# Side-chain requirements of a minibinder against a Yinghuangia oxidase-family protein

The target is a pyridoxamine 5'-phosphate oxidase family protein from Yinghuangia sp. ASG 101, possibly a single domain of it: MACDGSPVRLPRLMEASDTEAWRLLDRTEYGHAVVTLHGFPAVRPAGHLLDHDSLVVRTALPPDLLTTAGDRPSPLAYHVHEIDPTSGNGWEVTVLGLAEPIADPRAEARYRVSLPGWTHGHYDTVLRLHPHTVTGFRLGHPLSLVPDACPVGVR

The starting design is a 65-residue minibinder: RRRFAFRFDFDGDDREIDLIAIFRVLRQFFEFLREIFGDDSEEVRSFYRFLRSISAQIRKRRRRS

The predicted pose of the binder on its target:
């Protein structure tokens, strides 16, 4: 009997530490942002970079999104993943936090040049995301450990 | 404790992602909205209406197979 002879197994979600989640974010440059607009959810592609303990995010959101919030919090979820469709191996990271505008216009301009962007009309906003919760997972298969022991599921 | 359900709005940009693929992220975001604004806020109620719609569509696909 080969390894176990079972059908294809689904990959497992294995929790990643905060340190690993930040490392995965640091080695990537884009993901998706989730906000509310006029009472409805919006999901947009976005570019990101890490700046100390926060993310700087560029995304196609209304430029007045944060100013119309006034003193109210502006929650945002930011999601990144890389999944190999052949193996099912990969990872995902989600950051929940509060968004704020970039106060220094020179810093905002520098971030904008450094980030990938997508536009929707005049919507092209750069913001800072202050993390509240970071959640990371690795997607993995037990078979990634020993390929020469059971290369096709037969021994 | 109120039961939550949402209607999905497709008026926006069709570049919005496959909602089934990101439903877990949307639920995490909803729990964050509840923490920030409280269950009686319009922010939470509006987002709950959206999640209800998606959840109903997922249940229909799973049950009508």
């Amino acid at each position: 009997m080969a390894c176990d002879g079972s059908p294809v197994r689904l990959p497992r979600l294995m929790e990643a530490s905060d340190t690993e989640a930040w490392r995965l974010l640091d080695r990537t440059e884009y993901g998706h942002a989730v906000v509310t607009l006029h009472g409805f959810p919006a999901v947009r592609p976005a570019g990101h970079l890490l700046d100390h303990d926060s993310l700087v995010v560029r995304t196609a959101l209304p430029p007045d999104l944060l100013t119309t919030a006034g003193d109210r919090p502006s929650p945002l979820a930011y999601h990144v993943h890389e999944i190999d469709p052949t193996s099912g191996n990969g990872w995902e990271v989600t950051v929940l936090g509060l968004a704020e505008p970039i106060a220094d216009p020179r810093a905002e301009a520098r971030y904008r040049v450094s980030l990938p962007g997508w536009t929707h009309g005049h919507y092209d906003t750069v913001l800072r995301l202050h993390p509240h919760t970071v959640t990371g997972f690795r997607l993995g298969h037990p078979l990634s450990l020993v390929p020469d022991a059971c290369p096709v599921g037969v021994r | 404790r109120r039961r939550f359900a949402f209607r999905f709005d497709f008026d926006g940009d069709d570049r919005e992602i496959d909602l089934i693929a990101i439903f877990r992220v949307l639920r995490q975001f909803f729990e964050f909205l509840r923490e920030i604004f409280g269950d009686d806020s319009e922010e939470v109620r509006s987002f709950y209406r959206f999640l209800r719609s998606i959840s109903a569509q997922i249940r229909k696909r799973r049950r009508r197979s």

The site consists mainly of target β-strands, with neighbouring loops carrying G39, R72 and P73. The binder's first helix lies across a largely nonpolar surface that includes target V34, P75, A77 and L96, while its second helix approaches target T36, P41 and R72. All structures and binding effects described here are computed predictions rather than measurements. Each variant is compared with the parent sequence, the best design up to that point, and mutations always refer to the binder.

## 1. F32→H and F50→M

Binder F32 rests against target P75, L96, G97, L98 and H132, and F50, in the second helix, against target P41. With F32→H and F50→M, predicted binding drops sharply. The complex cannot be modelled reliably. A polar imidazole may suit this mostly nonpolar patch poorly, although the loss of the F50 ring could also contribute.

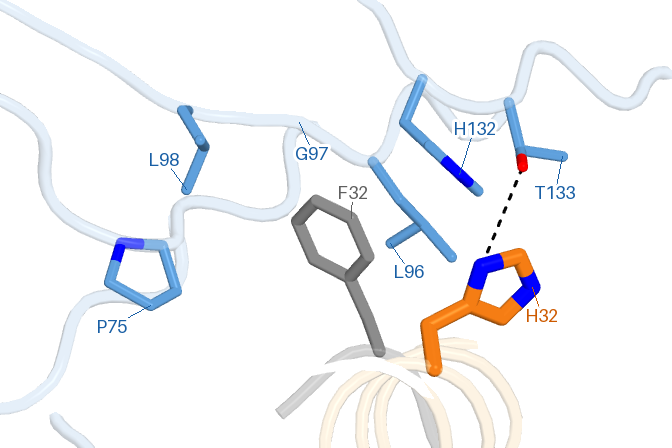
F32→H beside target P75, L96, G97, L98 and H132, with the old side chain gray, the new one orange and target residues blue. Only one of the repeated predictions is pictured each time, with dashes for its possible hydrogen bonds; some don't hold up in repeat predictions, and the text doesn't count them.

## 2. E16→Y and F32→N

E16→Y changes a residue with no stable target contact, while F32→N again replaces the ring beside target L96 and L98. The variant is predicted to bind far more weakly than the parent sequence. No dependable pose emerges. The small, polar asparagine is the likelier cause, since it would leave much of the patch uncovered, but Y16 is not tested alone.

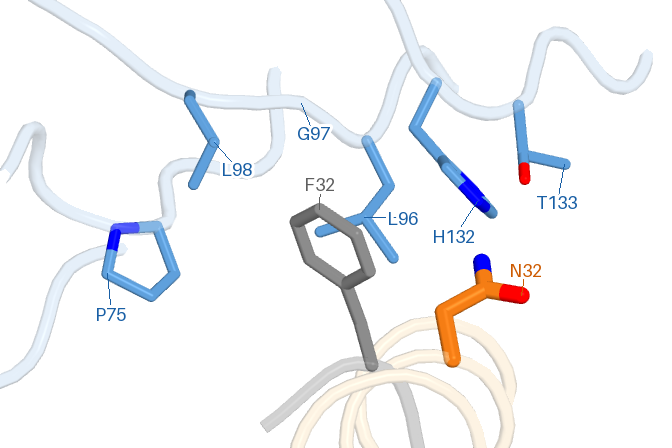
F32→N with target P75, L96, G97, L98 and H132.

## 3. I36→V

Binder I36 leans on target P73. Given I36→V, the variant is expected to roughly equal the parent sequence in binding. Valine retains P73 and also meets target P75. Both side chains are branched and nonpolar, so the extra carbon of isoleucine appears dispensable. The parent keeps I36.

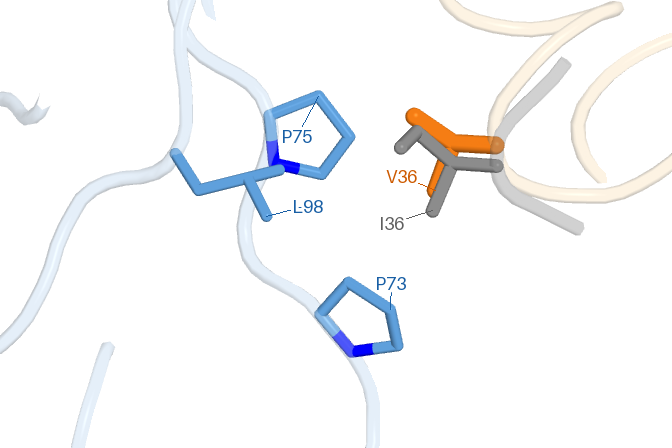
I36→V near target P73, P75 and L98.

## 4. D13→M and S46→G

D13→M falls outside the interface, and S46→G removes a side chain touching target G39. Relative to the parent sequence, predicted binding is essentially unchanged. The pose shifts, M13 finds no partner, and G46 only grazes G39. The serine contact seems to contribute little, and neither mutation is retained.

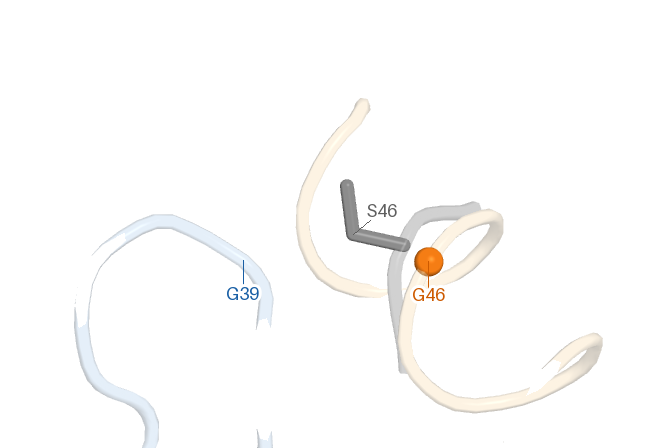
S46→G opposite target G39.

## 5. E16→L and E43→G

E16→L alters a residue that does not engage the target, whereas E43→G removes a salt bridge to target R72. Predicted binding goes down. The binder's placement becomes uncertain. Glycine forfeits the charge pair and may loosen the second helix, though an effect of losing E16 cannot be excluded.

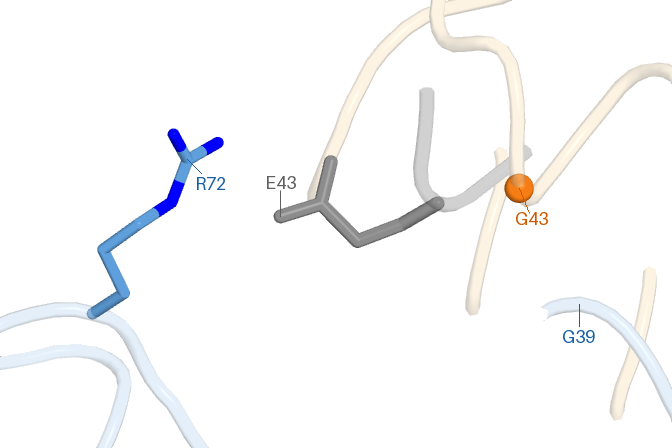
E43→G with target G39 and R72.

## 6. I17→V

I17→V shortens a first-helix residue that has no persistent target contact. The variant shows modelled binding on par with the parent sequence. V17 likewise stays clear of the target, so this conservative change has little to disturb. I17 remains.

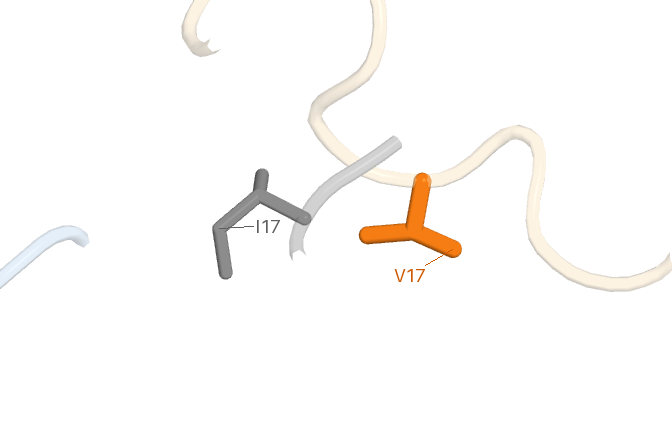
I17→V, with the old binder laid onto the new pose and no target residue close enough to be drawn.

## 7. D18→H and F47→T

Binder D18 has no regular partner on the target, while F47 lies against target T36 and P41. Given D18→H and F47→T, the variant is expected to surpass the parent sequence in binding, and it becomes the new parent.

The pose shifts: H18 brushes target H81, and T47 keeps only a faint contact with P41. Binder I17 now reaches target I83 and binder Q28 meets target T94, while binder S46 leaves target G39. Removing the bulky ring may let the first helix settle more fully onto the strands, or histidine may suit that surface better than aspartate; the two effects are not separated.

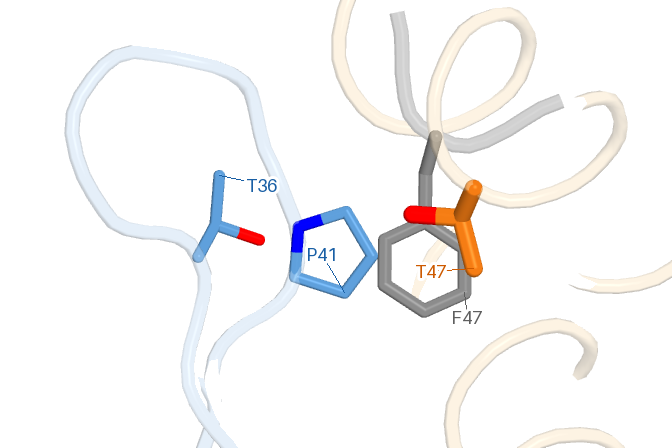
F47→T beside target T36 and P41.

## 8. L33→Y

L33→Y replaces a leucine in contact with target P75. Predicted binding deteriorates severely. No credible arrangement of the complex is found. Because the mutation stands alone, the loss belongs to position 33, where there is probably too little room for a ring or no partner for its hydroxyl.

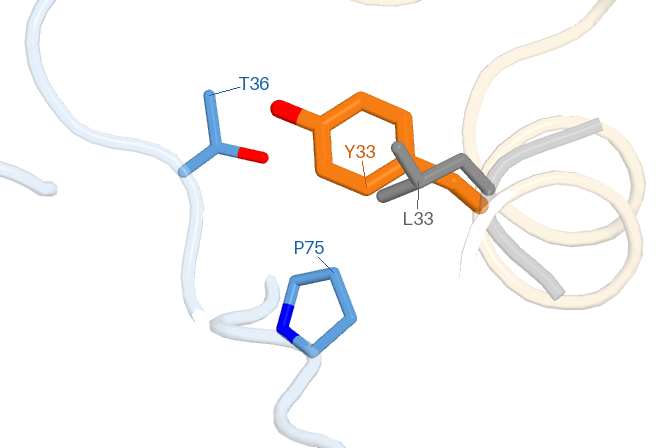
L33→Y with target T36 and P75.

## 9. L26→A and E35→W

Binder L26 lightly contacts target V34 and V43, and E35 hydrogen-bonds to target H132. With L26→A and E35→W, predicted binding falls steeply. The modelled pose is unreliable. Alanine removes nonpolar surface and tryptophan puts a large ring in place of a hydrogen-bond acceptor, so either could be responsible.

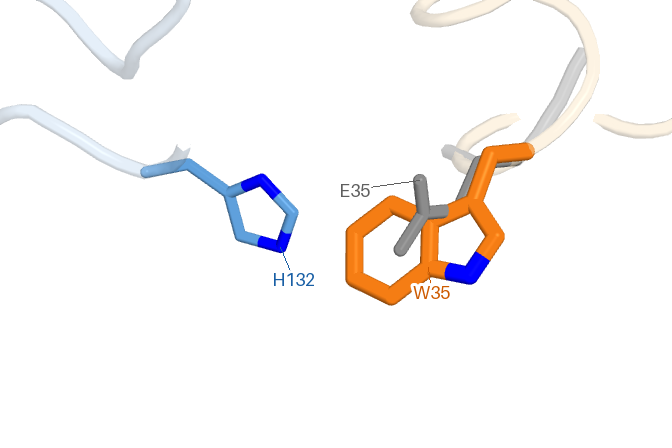
E35→W next to target H132.

## 10. I17→L and F32→I

I17→L changes the residue now touching target I83, and F32→I the one spanning target P75, L96, G97, L98 and H132. The variant is predicted to bind much more weakly than the parent sequence. It adopts no well-defined pose. Isoleucine is nonpolar, so if position 32 is responsible, hydrophobicity alone is insufficient and the broad, flat shape of phenylalanine matters.

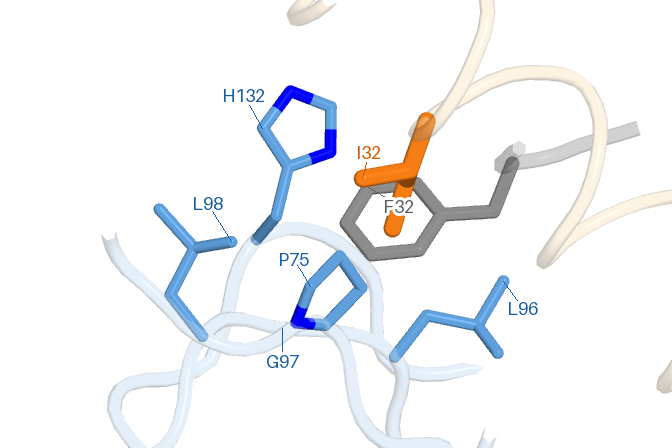
F32→I with target P75, L96, G97, L98 and H132.

## 11. H18→Y and E43→R

Binder H18 skims target H81, and E43 pairs with target R72. Given H18→Y and E43→R, the variant is expected to fall short of the parent sequence in binding. Y18 makes fuller contact with H81, but R43 meets target T36 without the salt bridge, and binder F37 loses R72. Placing a positive charge near R72 plausibly outweighs any benefit from tyrosine.

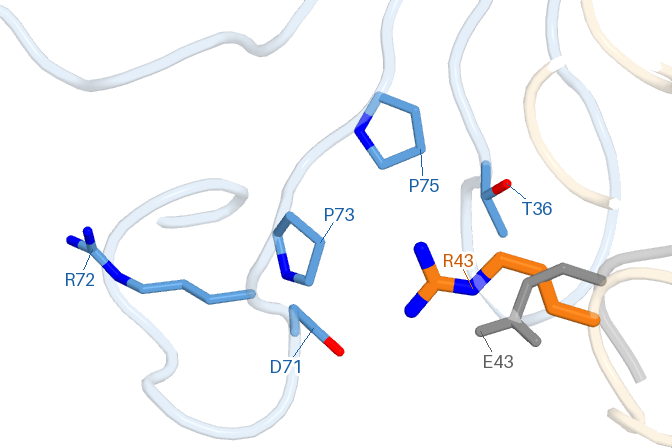
E43→R among target T36, D71, R72, P73 and P75.

## 12. F29→L and F32→W

Binder F29 sits against target V34, V35, P75, L76 and A77, next to the patch covered by F32. With F29→L and F32→W, predicted binding deteriorates.

L29 keeps V34, V35 and A77 but loses P75 and L76, whereas W32 preserves the contacts of phenylalanine. Binder I22 gains target V43 and binder V25 gains target V34 and T94, but the hydrogen bond from binder E35 to target H132 disappears. Leucine probably underfills its site, and the larger indole may also nudge the helix.

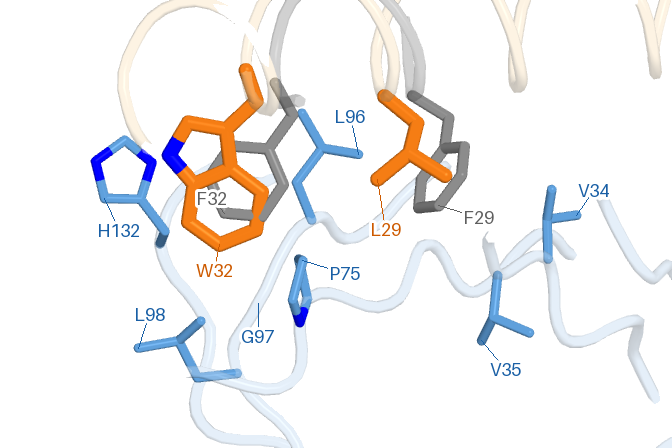
F29→L and F32→W with target V34, V35, P75, L96, L98 and H132.

## 13. R24→K and F37→E

Binder R24 forms a salt bridge with target E92, and F37 covers target R72, P73 and P75. With R24→K and F37→E, predicted binding goes down.

K24 keeps the charge but loses the bridge, merely grazing target L13, and E37 has only a slight contact with P75. Binder R1 gains target F40, but binder I36 loses P73 and binder E43 loses its bridge to R72. Glutamate is likely a poor cover for the prolines, and lysine may lack the reach of arginine.

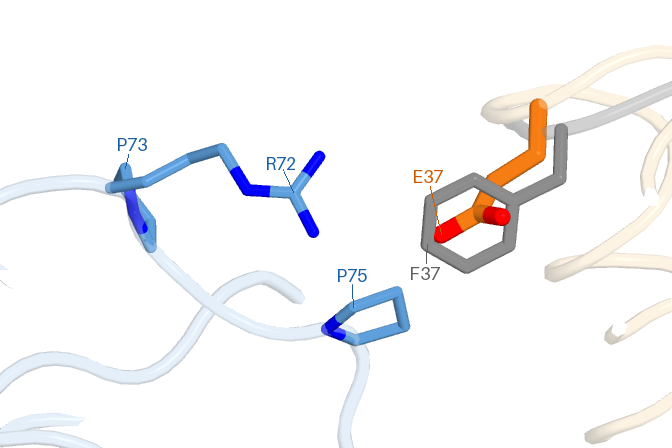
F37→E beside target R72, P73 and P75.

## 14. I22→L

I22→L exchanges isomers at a position without a consistent target contact. The variant is predicted to bind more strongly than the parent sequence, which it replaces.

L22 just reaches target V43. Elsewhere, binder D14 meets target P85, binder Q28 hydrogen-bonds to target T135, and binder S46 contacts target F40. The direct contact is slight, so the benefit may come from better seating of the helix, a structure that leucine favours more than β-branched isoleucine does.

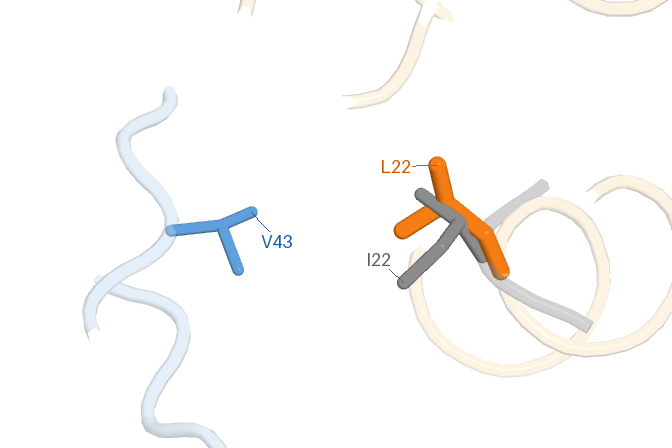
I22→L near target V43.

## 15. I17→V and F37→Y

Binder I17 touches target I83, and F37 lies over target R72, P73 and P75. Given I17→V and F37→Y, the variant is expected to match the parent sequence in binding. V17 retains I83. Y37 keeps P75 and hydrogen-bonds to the backbone of P73, but no longer contacts R72. Preserving the ring may explain why tyrosine is accommodated, unlike the earlier glutamate. Neither mutation is carried forward.

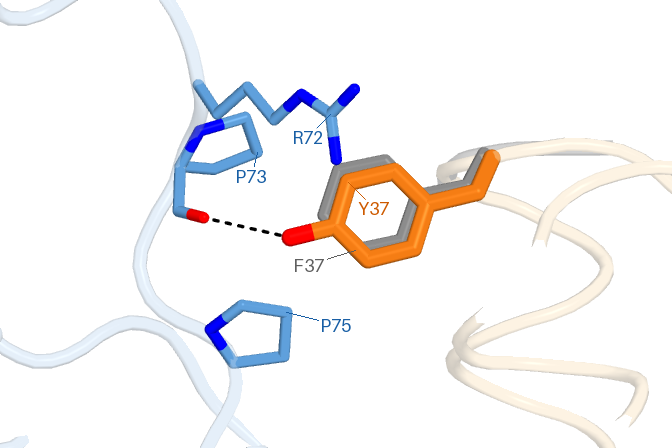
F37→Y with target R72, P73 and P75.

## 16. R34→K

R34→K changes a binder residue that does not engage the target. Predicted binding stays about the same. K34 also has no partner, and although binder I36 loses contact with target P75, that contact appears minor. The parent keeps R34.

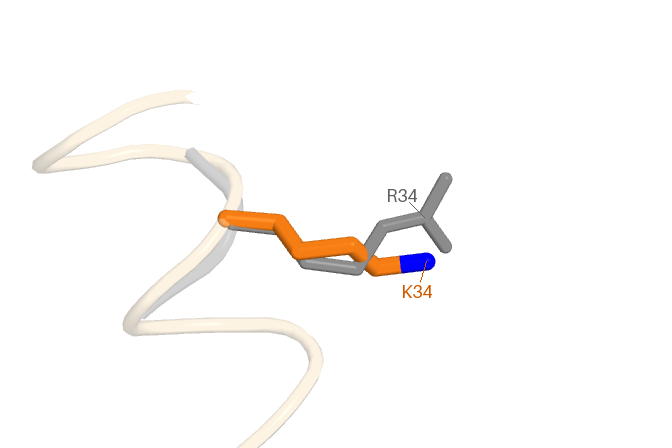
R34→K, with no target residue close enough to be drawn.

## 17. F29→I and E43→R

Binder F29 occupies the surface around target V34, P75 and A77, while E43 touches target T36 and pairs with target R72. With F29→I and E43→R, predicted binding plummets. The binder cannot be placed with confidence. E43→R earlier accompanied a smaller loss, which suggests that removing the F29 ring adds to the damage, although the backgrounds differ.

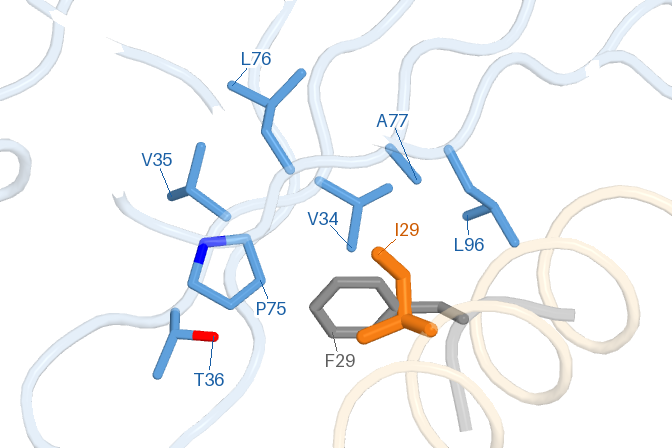
F29→I with target V34, V35, T36, P75, L76 and A77.

## 18. F29→A

F29→A alone trims the side chain facing target V34, V35, P75, L76 and A77 to a methyl group. The variant shows far weaker computed binding than the parent sequence. No trustworthy pose results. This isolates the importance of F29: alanine probably leaves a gap in the middle of the interface, consistent with the losses in the leucine and isoleucine variants.

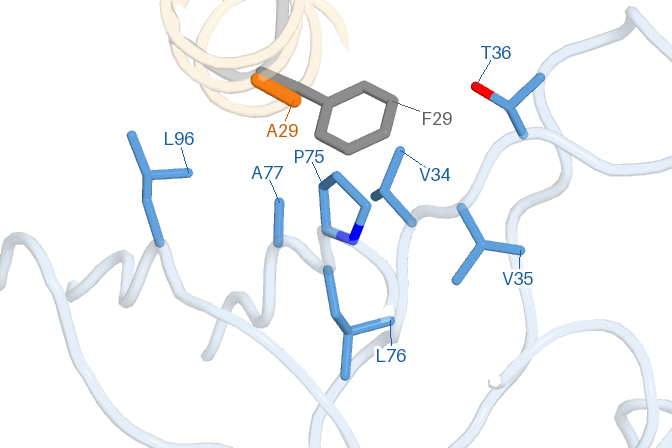
F29→A with target V34, V35, T36, P75, L76 and A77.

## 19. V25→A and R52→K

Binder V25 contacts target H79, while R52, in the second helix, has no lasting target contact. Given V25→A and R52→K, the variant is expected to outperform the parent sequence in binding, and both mutations are kept.

A25 retains H79 and adds target T94, while K52 stays off the interface. Binder A21, L26 and Q28 gain contacts with target H81, V34 and T135, respectively. The small, helix-favouring alanine probably allows a closer approach to the strands, though it is not tested without K52.

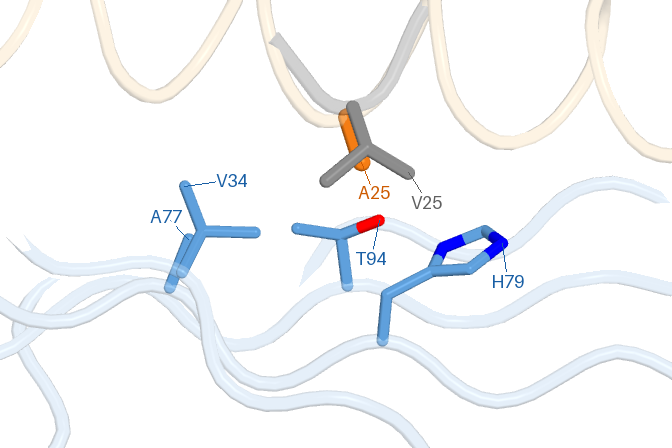
V25→A among target V34, A77, H79 and T94.

## What the target favours

The best design overall is variant 19, which carries D18→H, I22→L, V25→A, F47→T and R52→K. It has a confidently modelled interface and is predicted to bind far better than the starting design.

Its sequence is: RRRFAFRFDFDGDDREIHLIALFRALRQFFEFLREIFGDDSEEVRSTYRFLKSISAQIRKRRRRS

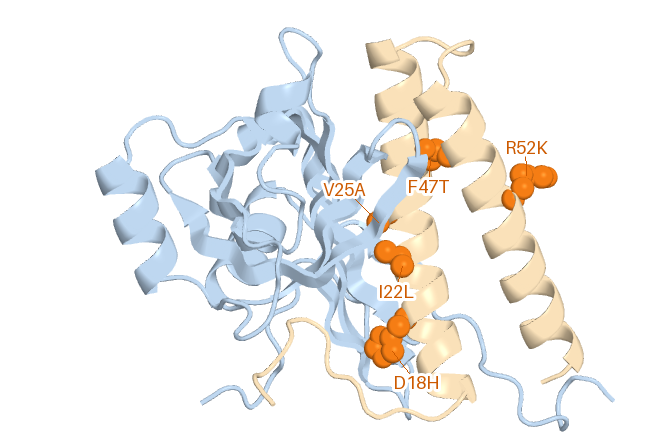
The final complex, with the target pale blue, the binder pale orange and side chains that differ from the start shown as orange spheres.

The predictions favour a nonpolar core on the binder's first helix: phenylalanine at 29 against target V34 to T36 and P75 to A77, phenylalanine at 32 over target L96 to L98, and leucine at 33 beside target P75. Target P73 and P75 accept isoleucine or valine at binder position 36 and phenylalanine or tyrosine at 37.

Around this core, the favoured design pairs binder R24 with target E92 and binder E43 with target R72, and hydrogen-bonds binder H18 and Q28 to target H81 and T135. Leucine at 22 improves predicted binding on its own, while H18 and the smaller A25 and T47 do so only as tested, in paired mutations.

The predictions argue most directly against alanine at 29 and tyrosine at 33. Paired mutations also caution against other replacements of F29 or F32, glutamate at 37, and removal or reversal of the charge at 43. Overall, they favour retaining the central aromatic rings while reducing bulk where it may hold the helix away from the strands.